A surface made largely of loops, with long arginine side chains lying among prolines, a histidine and exposed backbone, asks a binder to satisfy charges, hydrogen bonds and nonpolar packing all at once. An antibody Fv faced such a site on a prokaryotic-type class I peptide chain release factor domain-containing protein. All structures and binding effects described here were predicted by a model, and none is an experimental finding.

Target sequence: MSDDELMAQCDMGTFKSSGPGGQHRNKRESAVRLRHHPTGIVAQAVEDRSQHKNRSSALSRLRTLIALKVRRPINLDNYTPPVELLQILPLKSTIRSKDVGNQIGPNNPKFSPGMQALLDLLFAVEGSVSEAAKILGLSTGALSRLILSDDSLRAAANELRASKKRTIQ

Starting antibody: VH: QVQLVQSGAEMKKPGASVKVSCKASGYTFTDYLIHWVRQAPGQGLEWMGWINPEDGDTNYAQKFQDWVTMTRDTSINTAYMELRLRSDDTAVYYCARLNLYYSGNGLDDWGQGTLVTVSS VL: DIQMTQSPSFLSASVGDRVTITCRASQGISDYLAWYQQKPGKAPKLLIYAASYLERGVPSRFGGSGSGTEFTLTISSLQPEDFATYYCQQGYISPMTFGPGTKVEIK

Predicted complex (target, then binder):
Amino acid sequence: MSDDELMAQCDMGTFKSSGPGGQHRNKRESAVRLRHHPTGIVAQAVEDRSQHKNRSSALSRLRTLIALKVRRPINLDNYTPPVELLQILPLKSTIRSKDVGNQIGPNNPKFSPGMQALLDLLFAVEGSVSEAAKILGLSTGALSRLILSDDSLRAAANELRASKKRTIQ
Amino acid sequence: QVQLVQSGAEMKKPGASVKVSCKASGYTFTDYLIHWVRQAPGQGLEWMGWINPEDGDTNYAQKFQDWVTMTRDTSINTAYMELRLRSDDTAVYYCARLNLYYSGNGLDDWGQGTLVTVSS
Amino acid sequence: DIQMTQSPSFLSASVGDRVTITCRASQGISDYLAWYQQKPGKAPKLLIYAASYLERGVPSRFGGSGSGTEFTLTISSLQPEDFATYYCQQGYISPMTFGPGTKVEIK
């Protein structure tokens, strides 16, 4: 989905902010708030003097929040891990091809799509880290370490697994 | 087991208001949008809007913008839809939960519906 | 707003028949399409989400396909309990909109 397409799903608001960077930003309506209508998810950015830069930041944050909170369906019968997921896997994964390159870490912008794909798989296997690890050619411990490597990923995975336990019972 | 249980049928006159309740159970109430959809007798489905129970944020269809108010009480896991009634507002009013599987997907759990009859 | 249309508006078919219902969106909605079944006096029931994925507990005789502007719901072997009205619904942009419905009657 392009930035223009995602923006079409949102209400955009602007406002004044007293965020980091001092009092000068308080007098400009450069802060941006995006409300994503299909999901009700809100993202905002307040730290730049440029409304355009804050709009771009808010949109990026919205994409990350969608990745963390909204699950995409997976057909496990014919599942092939997407390249975005392969890129964040440890090099020791048995399903990782040489063409994928080095492991991408949480500070890389491409981590978020991989994180989404990992959480979608975890949801499809009903929160089982051991089943997800098997599918990804990893030990359960190796996958657990990946999940723990990013605070947002860890929190989302824990909430997903807790929700599945309550649903199963 | 996800359940949405709505308040009982109402008979009202034009100009009155109705407040329909929708009590949720079997899931974390604040994690899912509650949508309101109505159906006039013999007619199709009409989307009215949603409420986010986490913060109380709402999004109304333009048709209902000045007529509907959606609220919630998170202490009792209950969403409310209040509508200022006109003579053509006779319908069954449903609450429904947004599916988490894919953004903008379907409403995976529905209340049983509340018939609101408007007669002069 | 995205207008949703359905065809046919009404059909009559025999048990065991293959039934196909078409839904069209006035603009592209990717795969943000759901299908619902509604029996008289009951709330709608989600059948298909993301255009082609079956909701849990839905019989495998139901299938969905399509992307963009044109979508189909197929019932591979119609059963007596499939007498109902079927609605498509887009969730791509606000406001969420439904098709007008297709009433399926069993001969």

Antibody residues carry HC or LC for the heavy or light chain, and unprefixed residues belong to the target. Numbering runs sequentially along each chain. Each variant was made from, and compared with, the best design up to that point, called the parent sequence.

LC p.Ala50Ser, in CDR-L2, ranked about level with the parent sequence and was not kept. The alanine had rested against Pro73, whereas serine only grazed the ring. A small polar group appeared tolerable here, even with looser packing.

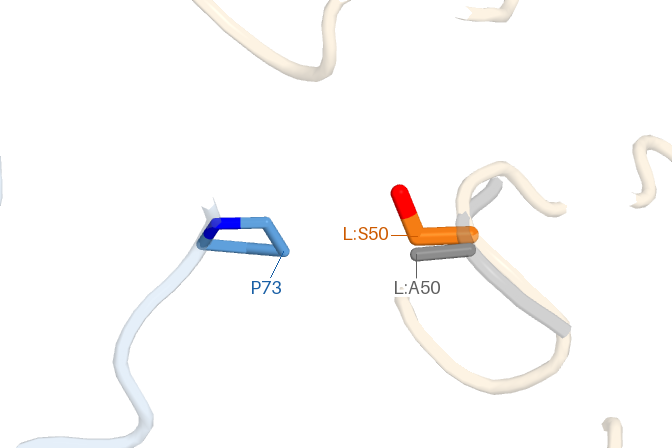
LC p.Ala50Ser beside Pro73, with the old side chain in gray, the new one in orange and the target in blue. In every panel, a dashed line is a polar contact in that particular model; the discussion ignores those that don't recur across predictions.

LC p.Tyr92His, in CDR-L3, scored far below the parent sequence and was discarded. Tyrosine had packed against Met1 while its backbone hydrogen-bonded to Gln9. The smaller, more polar imidazole may have been a poor partner for methionine, but this variant could not be placed reliably on the target, so the cause stayed uncertain.

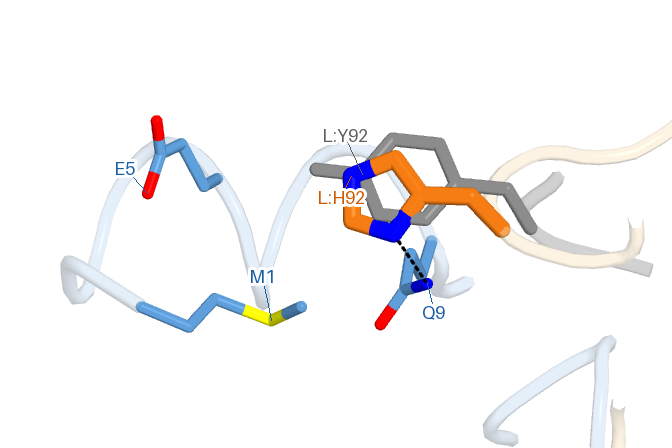
LC p.Tyr92His with target residues Met1, Glu5 and Gln9.

With HC p.Tyr102Asp, in CDR-H3, predicted affinity decreased sharply, and tyrosine stayed. Its main chain had formed a hydrogen bond with that of Arg71, and no trustworthy pose emerged for aspartate. Since such a bond needs no particular side chain, the ring may have mattered by supporting the loop's shape.

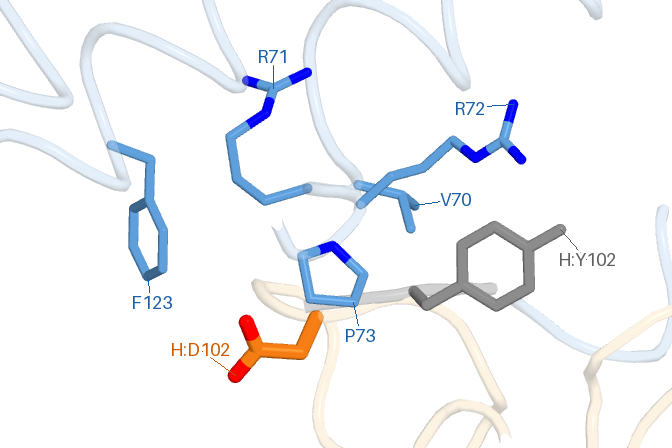
HC p.Tyr102Asp near the target's Val70 to Pro73 stretch and Phe123.

HC p.Tyr101Arg, also in CDR-H3, was predicted to bind more tightly and became the parent sequence. Tyrosine had leaned on Phe123, while arginine instead lay against Glu159 and formed a salt bridge with it. A long, cationic side chain reaching a carboxylate was apparently worth more than the aromatic contact it replaced.

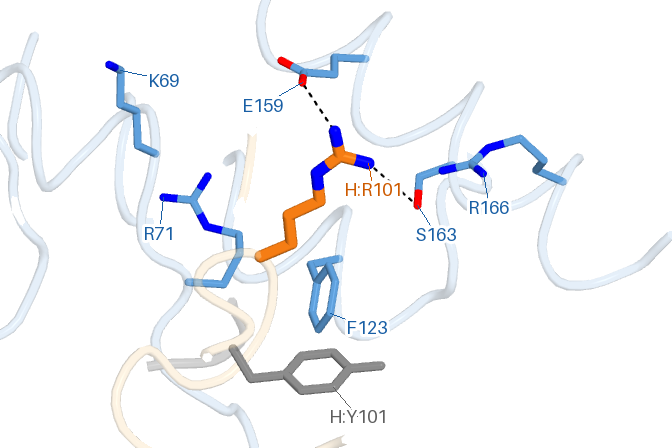
HC p.Tyr101Arg, with the old binder laid onto the new pose, among target residues including Arg71, Phe123 and Glu159.

HC p.Asn99Asp, in the same loop, left predicted affinity essentially unchanged and was set aside. Neither amide nor carboxylate made a lasting contact with the target. HC Arg101 picked up packing against Phe123, without evident benefit.

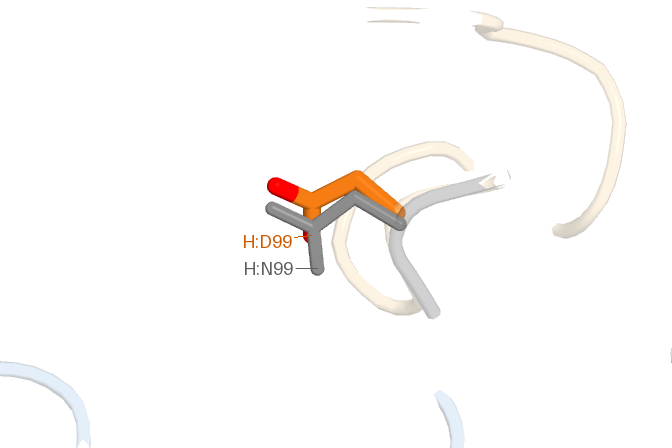
HC p.Asn99Asp, with no target residue near enough to be drawn.

HC p.Asp57Glu, in CDR-H2, ranked far worse and was dropped. Aspartate had both packed against Arg35 and paired with its charge, whereas the glutamate complex could not be modelled with confidence. Because the charge was conserved, the result suggested that an extra methylene was enough to upset the geometry.

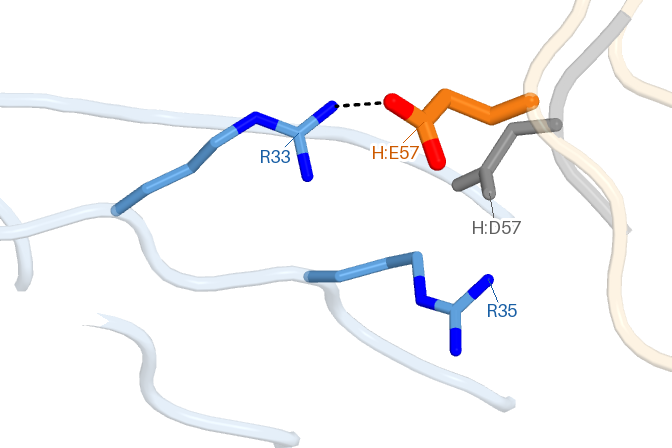
HC p.Asp57Glu with the target's Arg33 and Arg35.

LC p.Ala50Arg was predicted to bind much more weakly and was rejected. Alanine's contact with Pro73 disappeared, and arginine found no stable partner. New packing between HC Trp50 and Arg35 did not compensate. Given the tolerance of serine, this position probably needed a small residue, although positive charge near an arginine-bearing target loop may also have hurt.

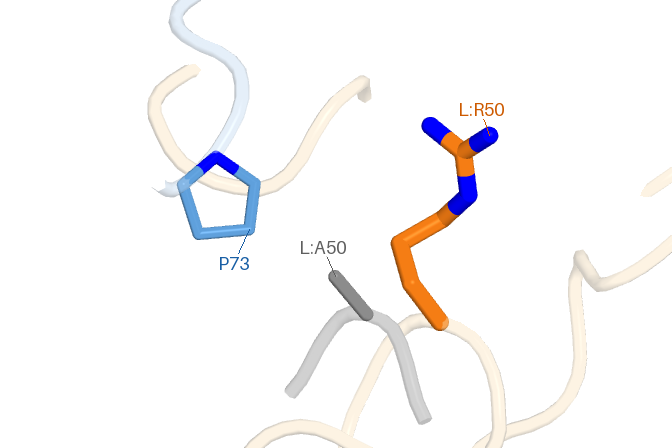
LC p.Ala50Arg next to the target's Pro73.

HC p.Leu100Arg, in CDR-H3, scored about the same as the parent sequence, which kept its leucine. That residue had packed against Thr39 and shared a main-chain hydrogen bond with Arg71. Arginine merely brushed Thr39, Lys69, Val70 and Arg71. The contacts did not explain why this loosening cost so little.

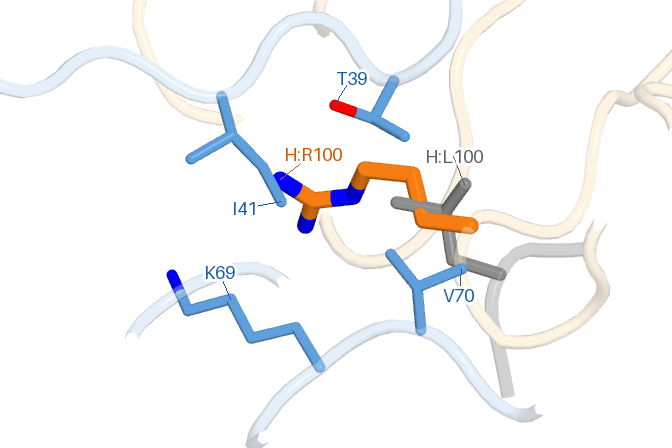
HC p.Leu100Arg amid target residues Thr39, Ile41, Lys69 and Val70.

LC p.Tyr53Ser, in CDR-L2, ranked neither better nor worse and was not carried forward. The ring had stretched across Pro73, Ile74 and Asn75, while serine retained only the proline contact. Covering the other two residues therefore seemed to add little.

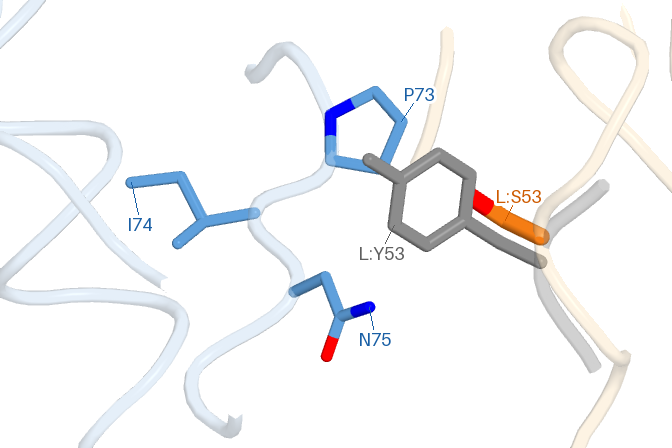
LC p.Tyr53Ser alongside the target's Pro73, Ile74 and Asn75.

HC p.Arg101Glu scored below the parent sequence, so arginine remained. The packing and salt bridge with Glu159 were lost, and glutamate settled against Arg71 and Phe123. Both tyrosine and glutamate had thus contacted Phe123 and trailed arginine, consistent with a preference for a positive charge within reach of Glu159.

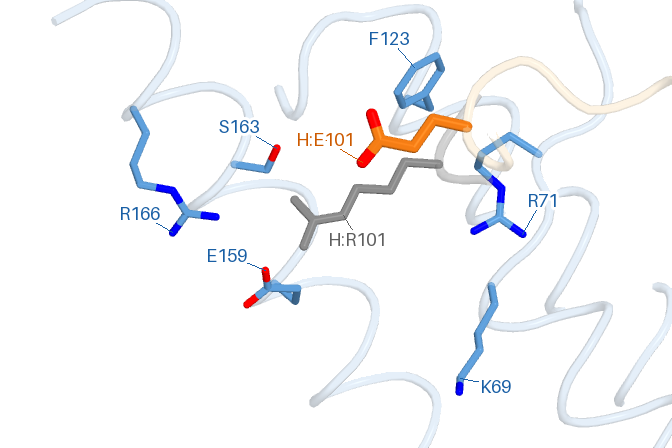
HC p.Arg101Glu with target residues including Lys69, Arg71, Phe123 and Glu159.

With LC p.Met96Phe, in CDR-L3, predicted affinity increased, and the change joined HC Arg101 in the parent sequence. Methionine had made no persistent contact, whereas phenylalanine packed against His37 and Pro38. Aromatic faces pair well with histidine and proline rings, and the more rigid side chain plausibly filled space that methionine had left unused.

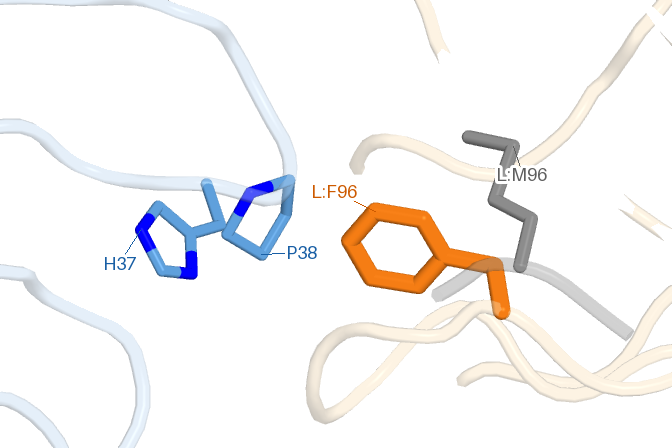
LC p.Met96Phe beside the target's His37 and Pro38.

HC p.Asn52Ala, in CDR-H2, ranked far worse and was abandoned. Asparagine had only skimmed Gly40, and alanine had an equally faint contact with Arg35. Elsewhere, HC Asp55 gained a salt bridge to Arg33 and HC Tyr102 a main-chain hydrogen bond to Arg71, while LC Ala50 lost its packing on Pro73. The local contacts could not account for so large a penalty, but the distant shifts hinted that the amide helped shape its loop and seat the antibody.

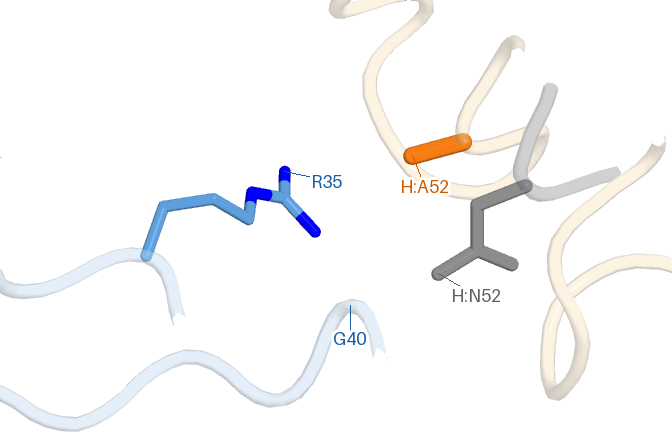
HC p.Asn52Ala with target residues Arg35 and Gly40.

HC p.Leu33Phe, in CDR-H1, was predicted to bind far more weakly, and leucine was retained. Both side chains lay against Thr39 and Gly40. With phenylalanine, however, HC Trp50 no longer packed against His37, nor HC Leu100 against Thr39, although LC Ile93 gained contact with Ala8 and Gln9. The bulkier ring may have acted as a wedge, keeping its own contacts at its neighbours' expense.

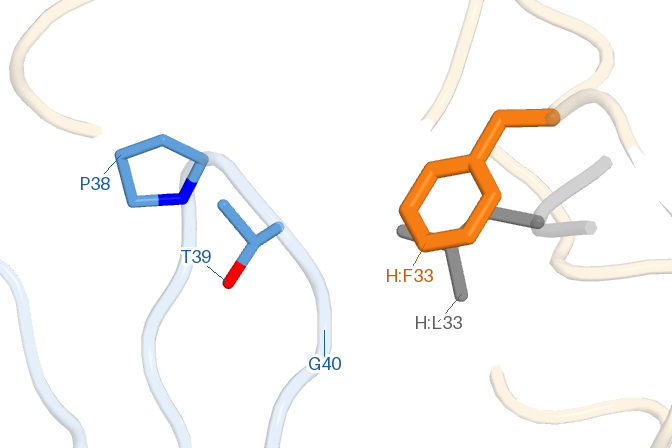
HC p.Leu33Phe facing the target's Pro38, Thr39 and Gly40.

HC p.Trp50Phe, in CDR-H2, decreased predicted affinity and was not adopted. Tryptophan had covered His37 and Gly40 and hydrogen-bonded to the His37 backbone. Phenylalanine, which is smaller and lacks the indole NH, kept only Gly40. Losing the hold on His37 was the likely cost, and new packing of LC Tyr32 against Pro38 did not repay it.

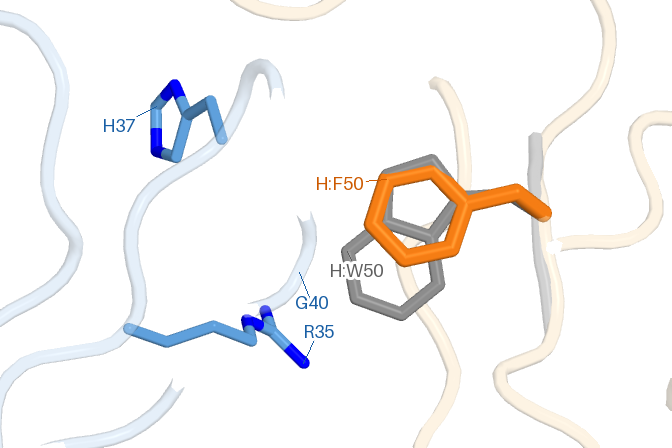
HC p.Trp50Phe with target residues Arg35, His37 and Gly40.

LC p.Tyr49Phe, a framework change, scored on a par with the parent sequence and did not replace it. Either ring packed against Pro73, suggesting that the hydroxyl was dispensable. HC Tyr102 gained a main-chain hydrogen bond with Arg71, while HC Leu100 lost its packing against Thr39.

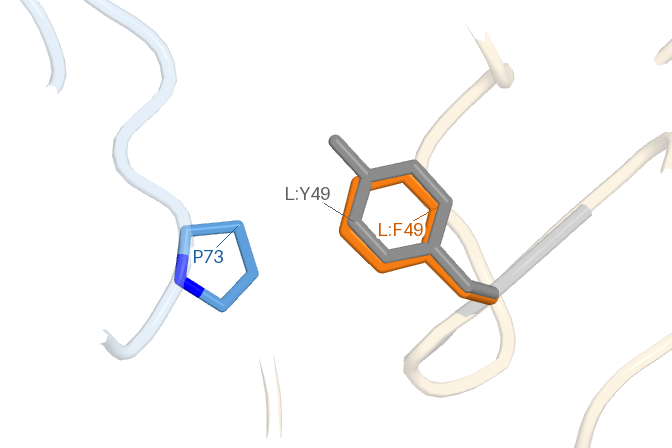
LC p.Tyr49Phe beside the target's Pro73.

The best design overall carried HC p.Tyr101Arg/LC p.Met96Phe. It ranked far better than the starting antibody, and its interface was predicted with confidence.

Final antibody: VH: QVQLVQSGAEMKKPGASVKVSCKASGYTFTDYLIHWVRQAPGQGLEWMGWINPEDGDTNYAQKFQDWVTMTRDTSINTAYMELRLRSDDTAVYYCARLNLRYSGNGLDDWGQGTLVTVSS VL: DIQMTQSPSFLSASVGDRVTITCRASQGISDYLAWYQQKPGKAPKLLIYAASYLERGVPSRFGGSGSGTEFTLTISSLQPEDFATYYCQQGYISPFTFGPGTKVEIK

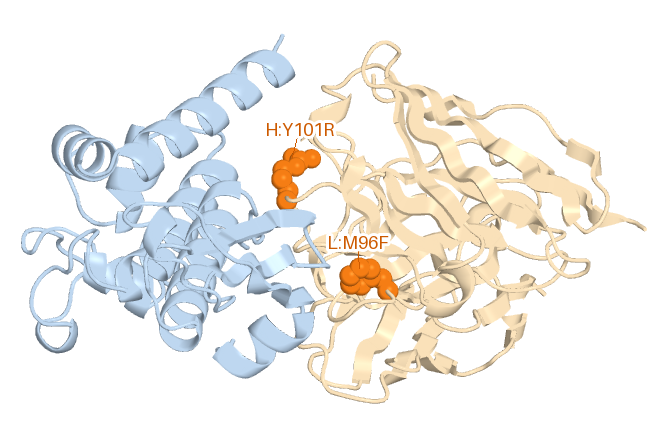
The final complex, with the target in pale blue, the antibody in pale orange and the side chains that differ from the start as orange spheres.

The predictions favored a binder fitted closely around the target loop from His37 to Gly40. That meant a hydrogen-bonding indole at HC Trp50, an aromatic ring at LC Phe96 and a moderately sized aliphatic group at HC Leu33. Nearby, Arg35 was best served by the short carboxylate of HC Asp57. On the light chain, LC Tyr92 engaged Met1 and Gln9, while Pro73 was met by the small LC Ala50 and the ring of LC Tyr49.

The model also preferred HC Asn52, HC Tyr102 and a positive charge at HC Arg101, although none showed a steady contact in the final complex. The first two may have supported loop shape, and the salt bridge to Glu159 seen earlier remained a tentative explanation for the third.

The changes to avoid, by these predictions, were added bulk at HC Leu33, a large cation at LC Ala50, a longer acid at HC Asp57, acids at HC Arg101 or HC Tyr102, smaller rings at HC Trp50 or LC Tyr92, and removal of the HC Asn52 amide. HC Asn99, HC Leu100, LC Tyr49 and LC Tyr53 each tolerated the single change tried, without gaining from it.